# Nanobody design against a UPF0033 domain-containing protein

The target is a UPF0033 domain-containing protein, with the sequence: MSDFKVAPDGLEVAAVLDAKGLSCPMPLLRTKKEIGKLKSGEILQVDGTDPGSRNDIPGWCERAGHEYLGEKEESGYISFFIKKG

Starting nanobody (both chains are numbered sequentially as shown): EVQLVESGGGLVQPGGSLRLSCAASGVISGNYSMGWFRQAPGKGREFVATHTSLFGRDRTNYADSVKGRFTISRDNAGNSVYLQMNSLRAEDTAVYYCLFIGVRVSPYEEDPEYWGQGTQVTVSS

This is the structural model for those sequences.
């Protein structure tokens, strides 16, 4: 099944990263930098337009020890939600 | 440190073709993105195309303005990337820069970023 994980409603985010208009690998690199500023358990929202991020962000989270909570499709972009491990 | 050397630029008529090459000074492996940006006079650098190898997946990305006309590829050794530019237009005139970005898994490691010195592409009658 190649469906993308949908994030729960009502998440309380600690920060929002605007990565709209950025192309691979820039959304992931910016995500990596921003989540480093958070405390364990805090949630980062990443807004992006690069479809490759739908695979890159969860893949990196798995390897870096963060929890990927899923995505939400918005008008013209996708929001990704990551809980810092 | 990785050094990047671009080649293949030149003067070409509209509708023509050029092939750019970017050679890296070493073996490129692991998680990375390598590709091309361009800068026309008086403008900022604009994304053109990338080849990305991340977490066992390879893919290419293109700016909308070049889709269907430009093709990025790399050699089997992974030390070079190429940009085949077909159906060239005057608005493609720019200095084309090769870019390498290494992608580290650890959030505490810096991701290496290297740029070439650029190769001029001029599309003119």
């Amino acid at each position: 099944m190649s469906d993308f994980k949908v994030a729960p409603d009502g998440l309380e985010v600690a920060a929002v990263l605007d990565a709209k208009g950025l192309s691979c690998p820039m959304p992931l690199l910016r995500t990596k930098k921003e989540i480093g500023k958070l405390k364990s358990g805090e949630i980062l929202q990443v807004d992006g337009t690069d479809p490759g991020s739908r695979n890159d962000i969860p893949g990196w989270c798995e390897r870096a020890g963060h929890e990927y909570l899923g995505e939400k499709e918005e008008s013209g972009y996708i929001s990704f939600f990551i809980k810092k491990g | 440190e990785v050094q990047l050397v671009e080649s293949g630029g030149g003067l070409v008529q509209p509708g023509g073709s050029l092939r750019l090459s970017c050679a890296a000074s070493g073996v490129i492996s692991g998680n990375y993105s390598m590709g091309w940006f361009r800068q026309a006079p008086g403008k900022g650098r604009e994304f053109v195309a990338t080849h990305t190898s991340l977490f066992g997946r390879d893919r290419t990305n293109y700016a909308d303005s070049v889709k269907g006309r430009f093709t990025i590829s790399r050699d089997n050794a992974g030390n070079s990337v190429y940009l085949q530019m077909n159906s060239l237009r005057a608005e493609d005139t720019a200095v084309y820069y090769c870019l390498f970005i290494g992608v580290r898994v650890s959030p505490y490691e810096e991701d290496p970023e290297y740029w070439g010195q650029g190769t001029q592409v001029t599309v003119s009658s």

All structures and binding effects described here are computed predictions, and none is an experimental measurement.

## CDR2 and CDR3 against the target's helices

Step 1 makes T52V and F55W in the binder's CDR2, and predicted binding is much stronger. V52 packs against target C24, as the threonine did. W55 keeps the phenylalanine's contacts with target G59, W60 and R63 and loses L28, but now rests on D56 and hydrogen-bonds to its backbone. The indole offers a broader ring and an NH donor, which may explain the gain, although neither change is tested alone. Both enter the baseline, the best design so far.

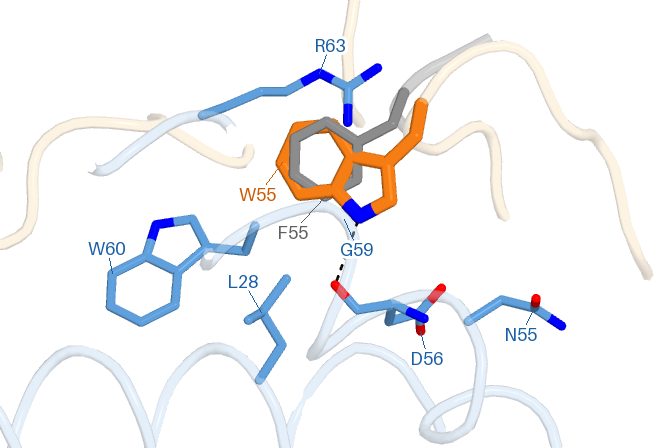
F55W beside target L28, D56, G59, W60 and R63, with the old side chain in gray, the new one in orange and target residues in blue. The close-ups each come from a single predicted structure, whose polar contacts are dashed; the text follows the consensus of the predictions, so the two can differ.

Step 2 pairs S53R in CDR2 with V105I in CDR3, and the predicted effect is neutral. Binder position 53 has no steady target contact with either side chain. I105, like valine, lies against target R63 and A64 and forms a hydrogen bond to W60 through its backbone. The extra carbon finds no new partner, and the baseline is unchanged.

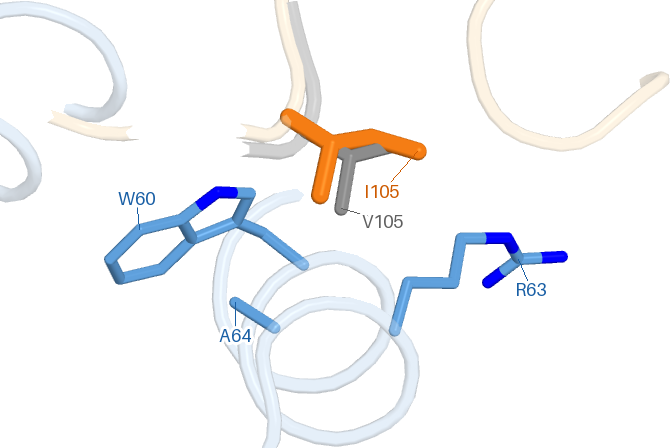
V105I with target W60, R63 and A64.

Step 3 combines S33R in CDR1 with R59G in CDR2. This variant is far less likely to bind, by the model, which cannot place it confidently on the target. In the baseline, S33 sits against target P25, while R59 packs on target C24 and G52 and forms salt bridges with D50 and D56. Glycine cannot pair with those acids, and arginine may crowd the proline. Neither change is kept.

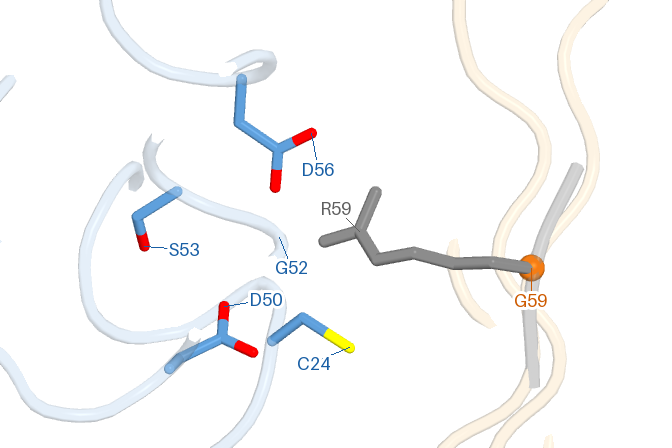
R59G laid onto the baseline pose, with target C24, D50, G52 and D56.

With V52S and V103G in step 4, predicted binding is much weaker, and again no reliable complex emerges. The baseline valines cover target C24 from CDR2 and target P25 and L29 from CDR3. Both replacements strip away nonpolar surface, and glycine may also loosen the loop. The valines stay.

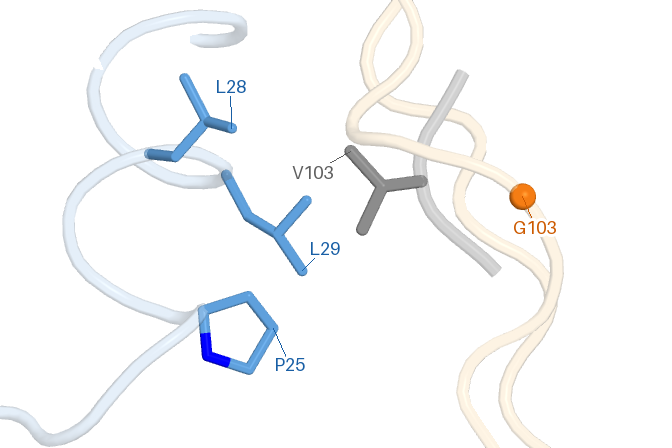
V103G superimposed on the baseline pose, near target P25, L28 and L29.

Step 5 introduces L54F and V103L, with a strongly negative predicted effect. F54 adds target P25 and L28 to the leucine's contact with D56, while L103 leaves P25 and L29 for L28. Binder D111 gains packing on target K32, but W55 loses its hydrogen bond to the target's D56 backbone. The larger side chains may compete for the space around L28 and displace their neighbours. The pair is discarded.

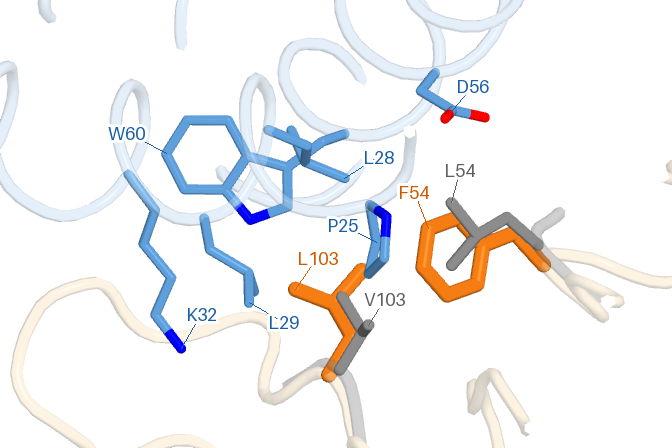
V103L and L54F among target P25, L28, L29 and D56.

Step 6 tries V52L and R59S in CDR2. Predicted binding is far weaker, with no dependable binding geometry. Leucine may be too long for the valine's place against target C24, and serine has neither the reach nor the charge to pair with target D50 and D56. The baseline stands.

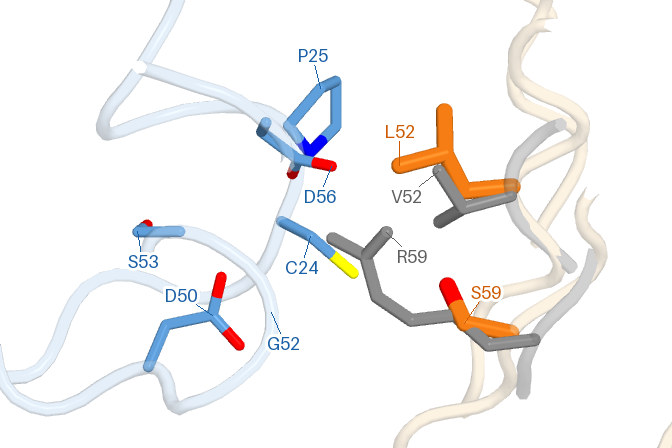
R59S and V52L overlaid on the baseline pose, with target C24, P25, D50 and D56.

In step 7, R59G, V105L and D111T make the nanobody much less likely to bind, by the model, and its position on the target is uncertain. Besides removing the R59 salt bridges, the set alters the side chain lying on target R63 and A64. It also removes D111, which touches target L29 and pairs with K32. Losing charge pairs on both loops is a plausible cause, so little can be said about L105 itself. None of the changes is retained.

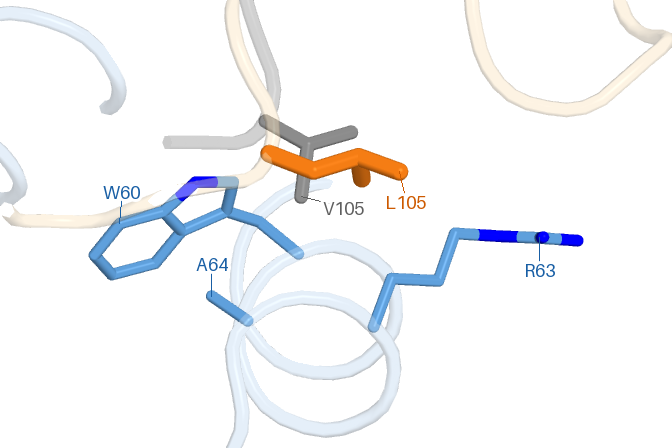
V105L next to target W60, R63 and A64.

## The target's S23–P25 loop and the surface around H66

Step 8 makes T50R in CDR2 and P107E in CDR3, and the predicted effect is positive. T50 only grazed target C24, whereas R50 hydrogen-bonds to S23 and the C24 backbone. P107 only brushed target K32, whereas E107 packs along K32, I35, G36 and W60 and hydrogen-bonds to H66. Both long polar side chains appear to span gaps that the shorter ones left open.

Nearby contacts shift too. Target P25 trades binder I101 and V103 for V52, and target S23 loses binder F47. W55 regains target L28, and Y108 hydrogen-bonds to target K84. Both changes join the baseline.

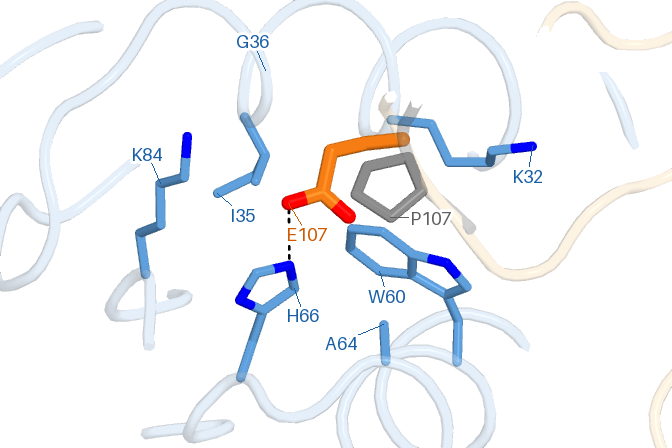
P107E with target K32, I35, G36, W60 and H66.

Step 9, V52T with Y108D, leaves predicted binding about the same. T52 keeps the valine's packing on target C24 and P25 and adds a hydrogen bond to the C24 backbone, while D108 gives up the tyrosine's bond to target K84. Binder N61 picks up target S23, and E107 loses G36. Either these differences offset each other or none matters much. The baseline is retained.

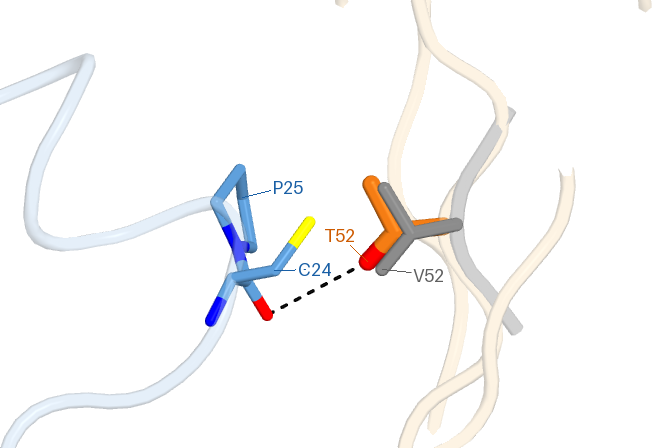
V52T against target C24 and P25.

Step 10 brings together S33F, R59S and R104M, and predicted binding is much weaker. F33 reaches target C24 as well as P25, but S59 loses the arginine's contacts with C24, G52 and D56. M104 preserves the hydrogen bond to target K32, which comes from the binder's backbone. R50 loses its bond to target S23 and V52 leaves P25, suggesting that the ring intrudes on this loop. The missing salt bridge may contribute as well, and the set is dropped.

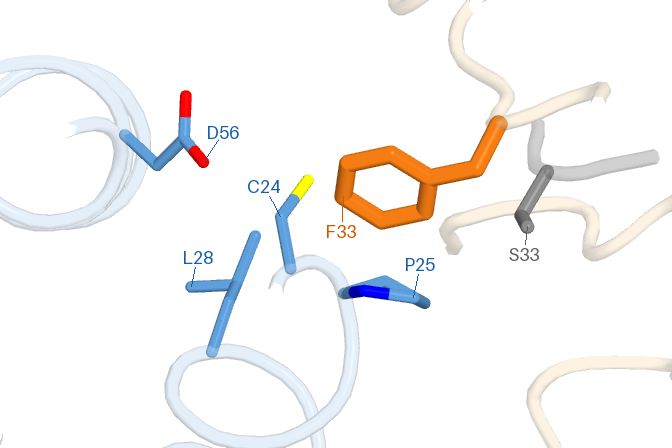
S33F near target C24, P25, L28 and D56.

For W55M and E107H in step 11, the predicted effect is negative. M55 retains most of the tryptophan's packing but loses target L28 and cannot make the indole's bond to the D56 backbone. H107 stays on target K32, I35 and G36 but loses W60 and the bond to H66. New contacts from binder L54, N61 and S106 apparently do not make up for these losses, so W55 and E107 remain.

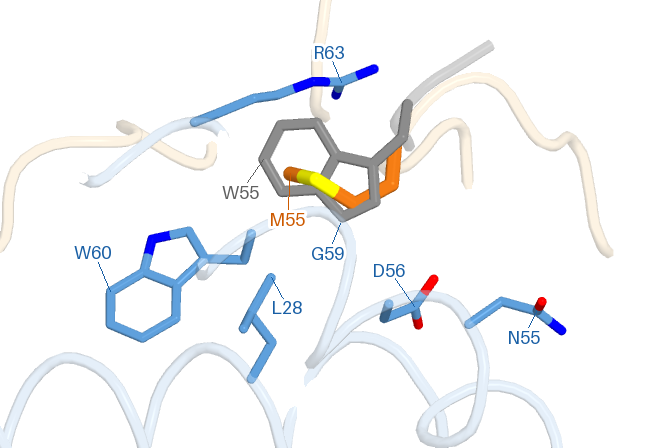
W55M with target L28, D56, G59, W60 and R63.

## CDR3 and the patch around target D56

Step 12 places G102R, V105I and Y108E in CDR3, and the nanobody is more likely to bind, by the model. Position 102 has no steady target contact before or after, I105 repeats the valine's contacts, and E108 loses the bond to target K84. Framework residue N61 gains packing on target S23 and a hydrogen bond to the C24 backbone. The changed residues' own contacts do not explain the improvement, which could be indirect, through loop shape. All three are carried forward.

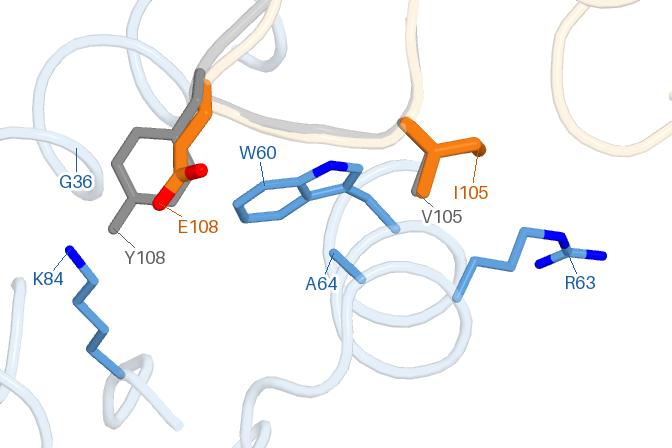
V105I and Y108E near target G36, W60, R63, A64 and K84.

Step 13 applies S33D, R57N and E107L, with a large negative predicted effect. D33 still touches target P25 but places a charge against its nonpolar ring. N57 loses the arginine's packing on target N55 and its salt bridge with D56. L107 packs on target K32, I35 and W60 but cannot hydrogen-bond to H66. Binder R50 and N61 also lose hydrogen bonds to the target's S23–P25 loop. With losses so widespread, no single change can be blamed, and none is kept.

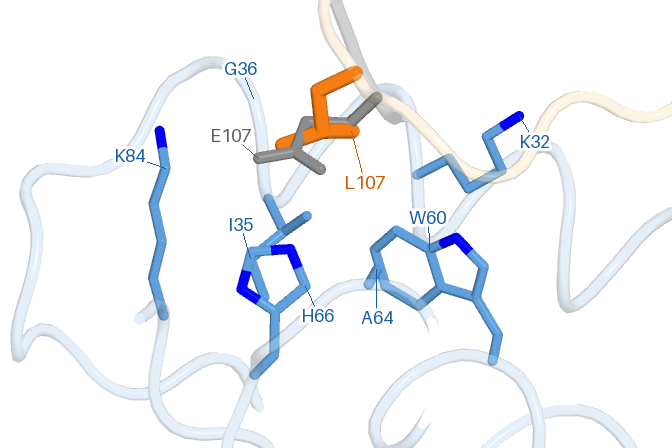
E107L with target K32, I35, G36, W60 and H66.

Predicted binding is weaker after L54I and E107I in step 14. I54 keeps target D56 but loses L28, as does its neighbour W55. I107 touches target K32 and W60, giving up I35, G36 and the bond to H66. Isoleucine branches close to the backbone and may lack the reach needed at these sites. The baseline holds.

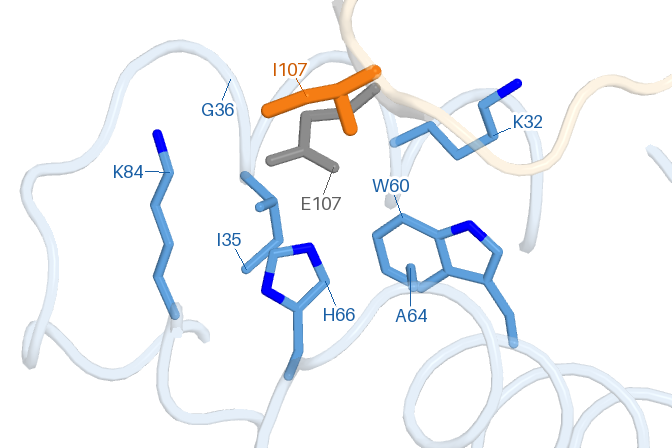
E107I facing target K32, I35, G36, W60 and H66.

Step 15 combines V52T, R57S and E107P, and the result is far less likely to bind, by the model. T52 retains target C24 but not P25, S57 loses target N55 and D56, and P107 only skims the surface that glutamate engaged. Nearby CDR2 packing shifts too. Since V52T is tolerated in step 9, the losses at 57 and 107 are the likelier causes. The variant is set aside.

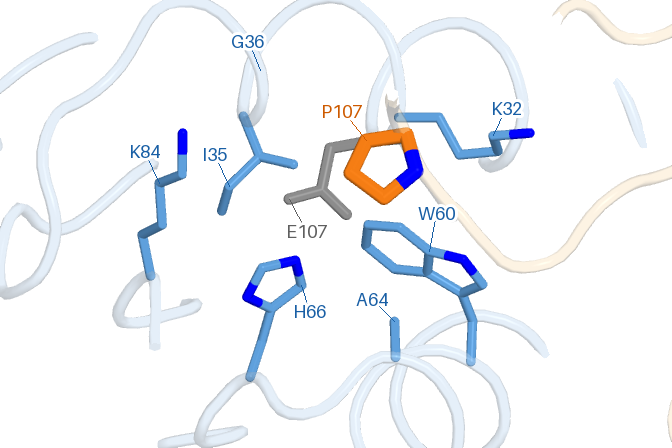
E107P alongside target K32, I35, W60 and H66.

Step 16 makes R59N and E107Y, and the predicted effect is negative. N59 keeps only a slight touch on target C24, losing the arginine's bond to the target's G52 backbone and its salt bridge with D56. Y107 packs broadly across target K32, I35, G36, H66 and K84, and hydrogen-bonds to K84 in place of H66. The tyrosine's own merit is unresolved, because the loss at 59 could mask a benefit. Neither change is adopted.

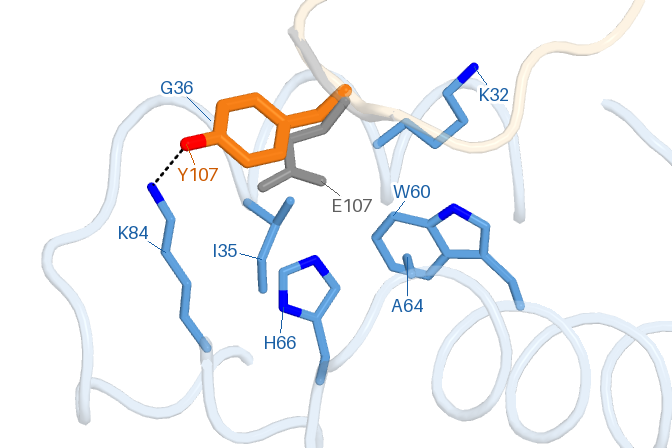
E107Y among target K32, I35, G36, H66 and K84.

In step 17, S53R and E113Q leave predicted binding essentially unchanged. Neither binder position contacts the target steadily before or after, so the added positive charge presumably has no partner to act on. The baseline stays.

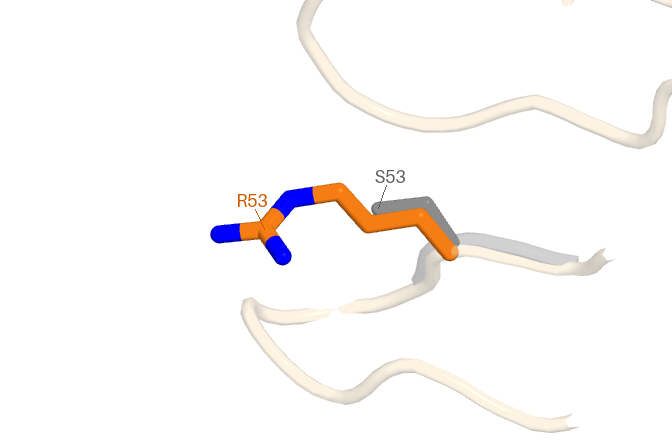
S53R, with no target residue close enough to be drawn.

Step 18 puts I101R and R104P into CDR3, and predicted binding is much weaker. I101 packed on target L29, whereas R101 only grazes M26 and L29. P104 touches target K32, but the backbone hydrogen bond is gone, perhaps because proline restricts the loop's shape. The D111 salt bridge to target K32 and the W55 bond to target D56 also disappear, although E109 gains a backbone bond to K32. Both changes are rejected.

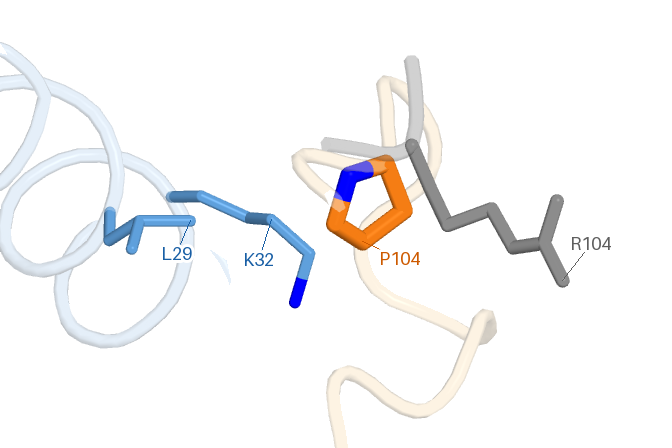
R104P beside target L29 and K32.

## What the target wants from a binder

The best design is the baseline from step 12, carrying T50R, T52V, F55W, G102R, V105I, P107E and Y108E. Its modelled interface is confident, and its predicted binding is much stronger than that of the starting nanobody.

Final sequence: EVQLVESGGGLVQPGGSLRLSCAASGVISGNYSMGWFRQAPGKGREFVARHVSLWGRDRTNYADSVKGRFTISRDNAGNSVYLQMNSLRAEDTAVYYCLFIRVRISEEEEDPEYWGQGTQVTVSS

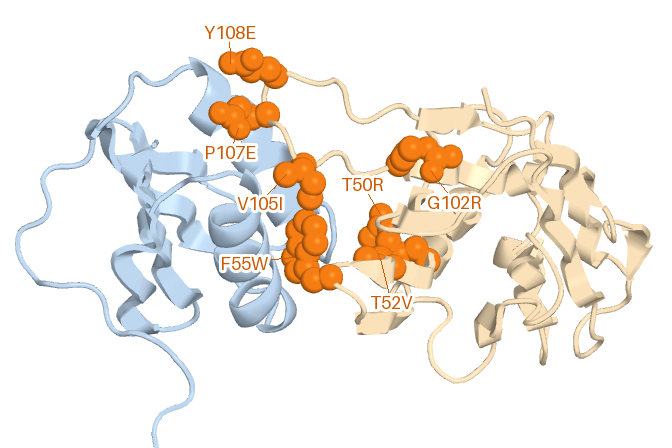
The final complex, with the target in pale blue, the binder in pale orange and side chains that differ from the start as orange spheres.

Around target D56, the predictions favor tryptophan at binder position 55 for packing and a hydrogen bond, leucine at 54, and arginines at 57 and 59 for salt bridges. Every variant lacking either arginine fares worse, though each also carries other changes. At the target's S23–P25 loop, they favor a long hydrogen-bond donor at 50, a compact valine or threonine at 52 and a small serine at 33, supported by framework N61.

In CDR3, the predictions favor nonpolar I101 and V103 on target L29, valine or isoleucine at 105, and D111 paired with target K32. At 107 they favor glutamate, which both packs along the helix and bonds to target H66. Binder positions 53, 108 and 113 appear tolerant.

The changes to avoid, by these predictions, are shortening the CDR2 arginines, adding bulk at 33, 52, 54 or 103, stripping nonpolar side chains from the contact with target L29, and placing proline at 104 or 107. Because all changes are tested in groups, each single-position preference remains an inference.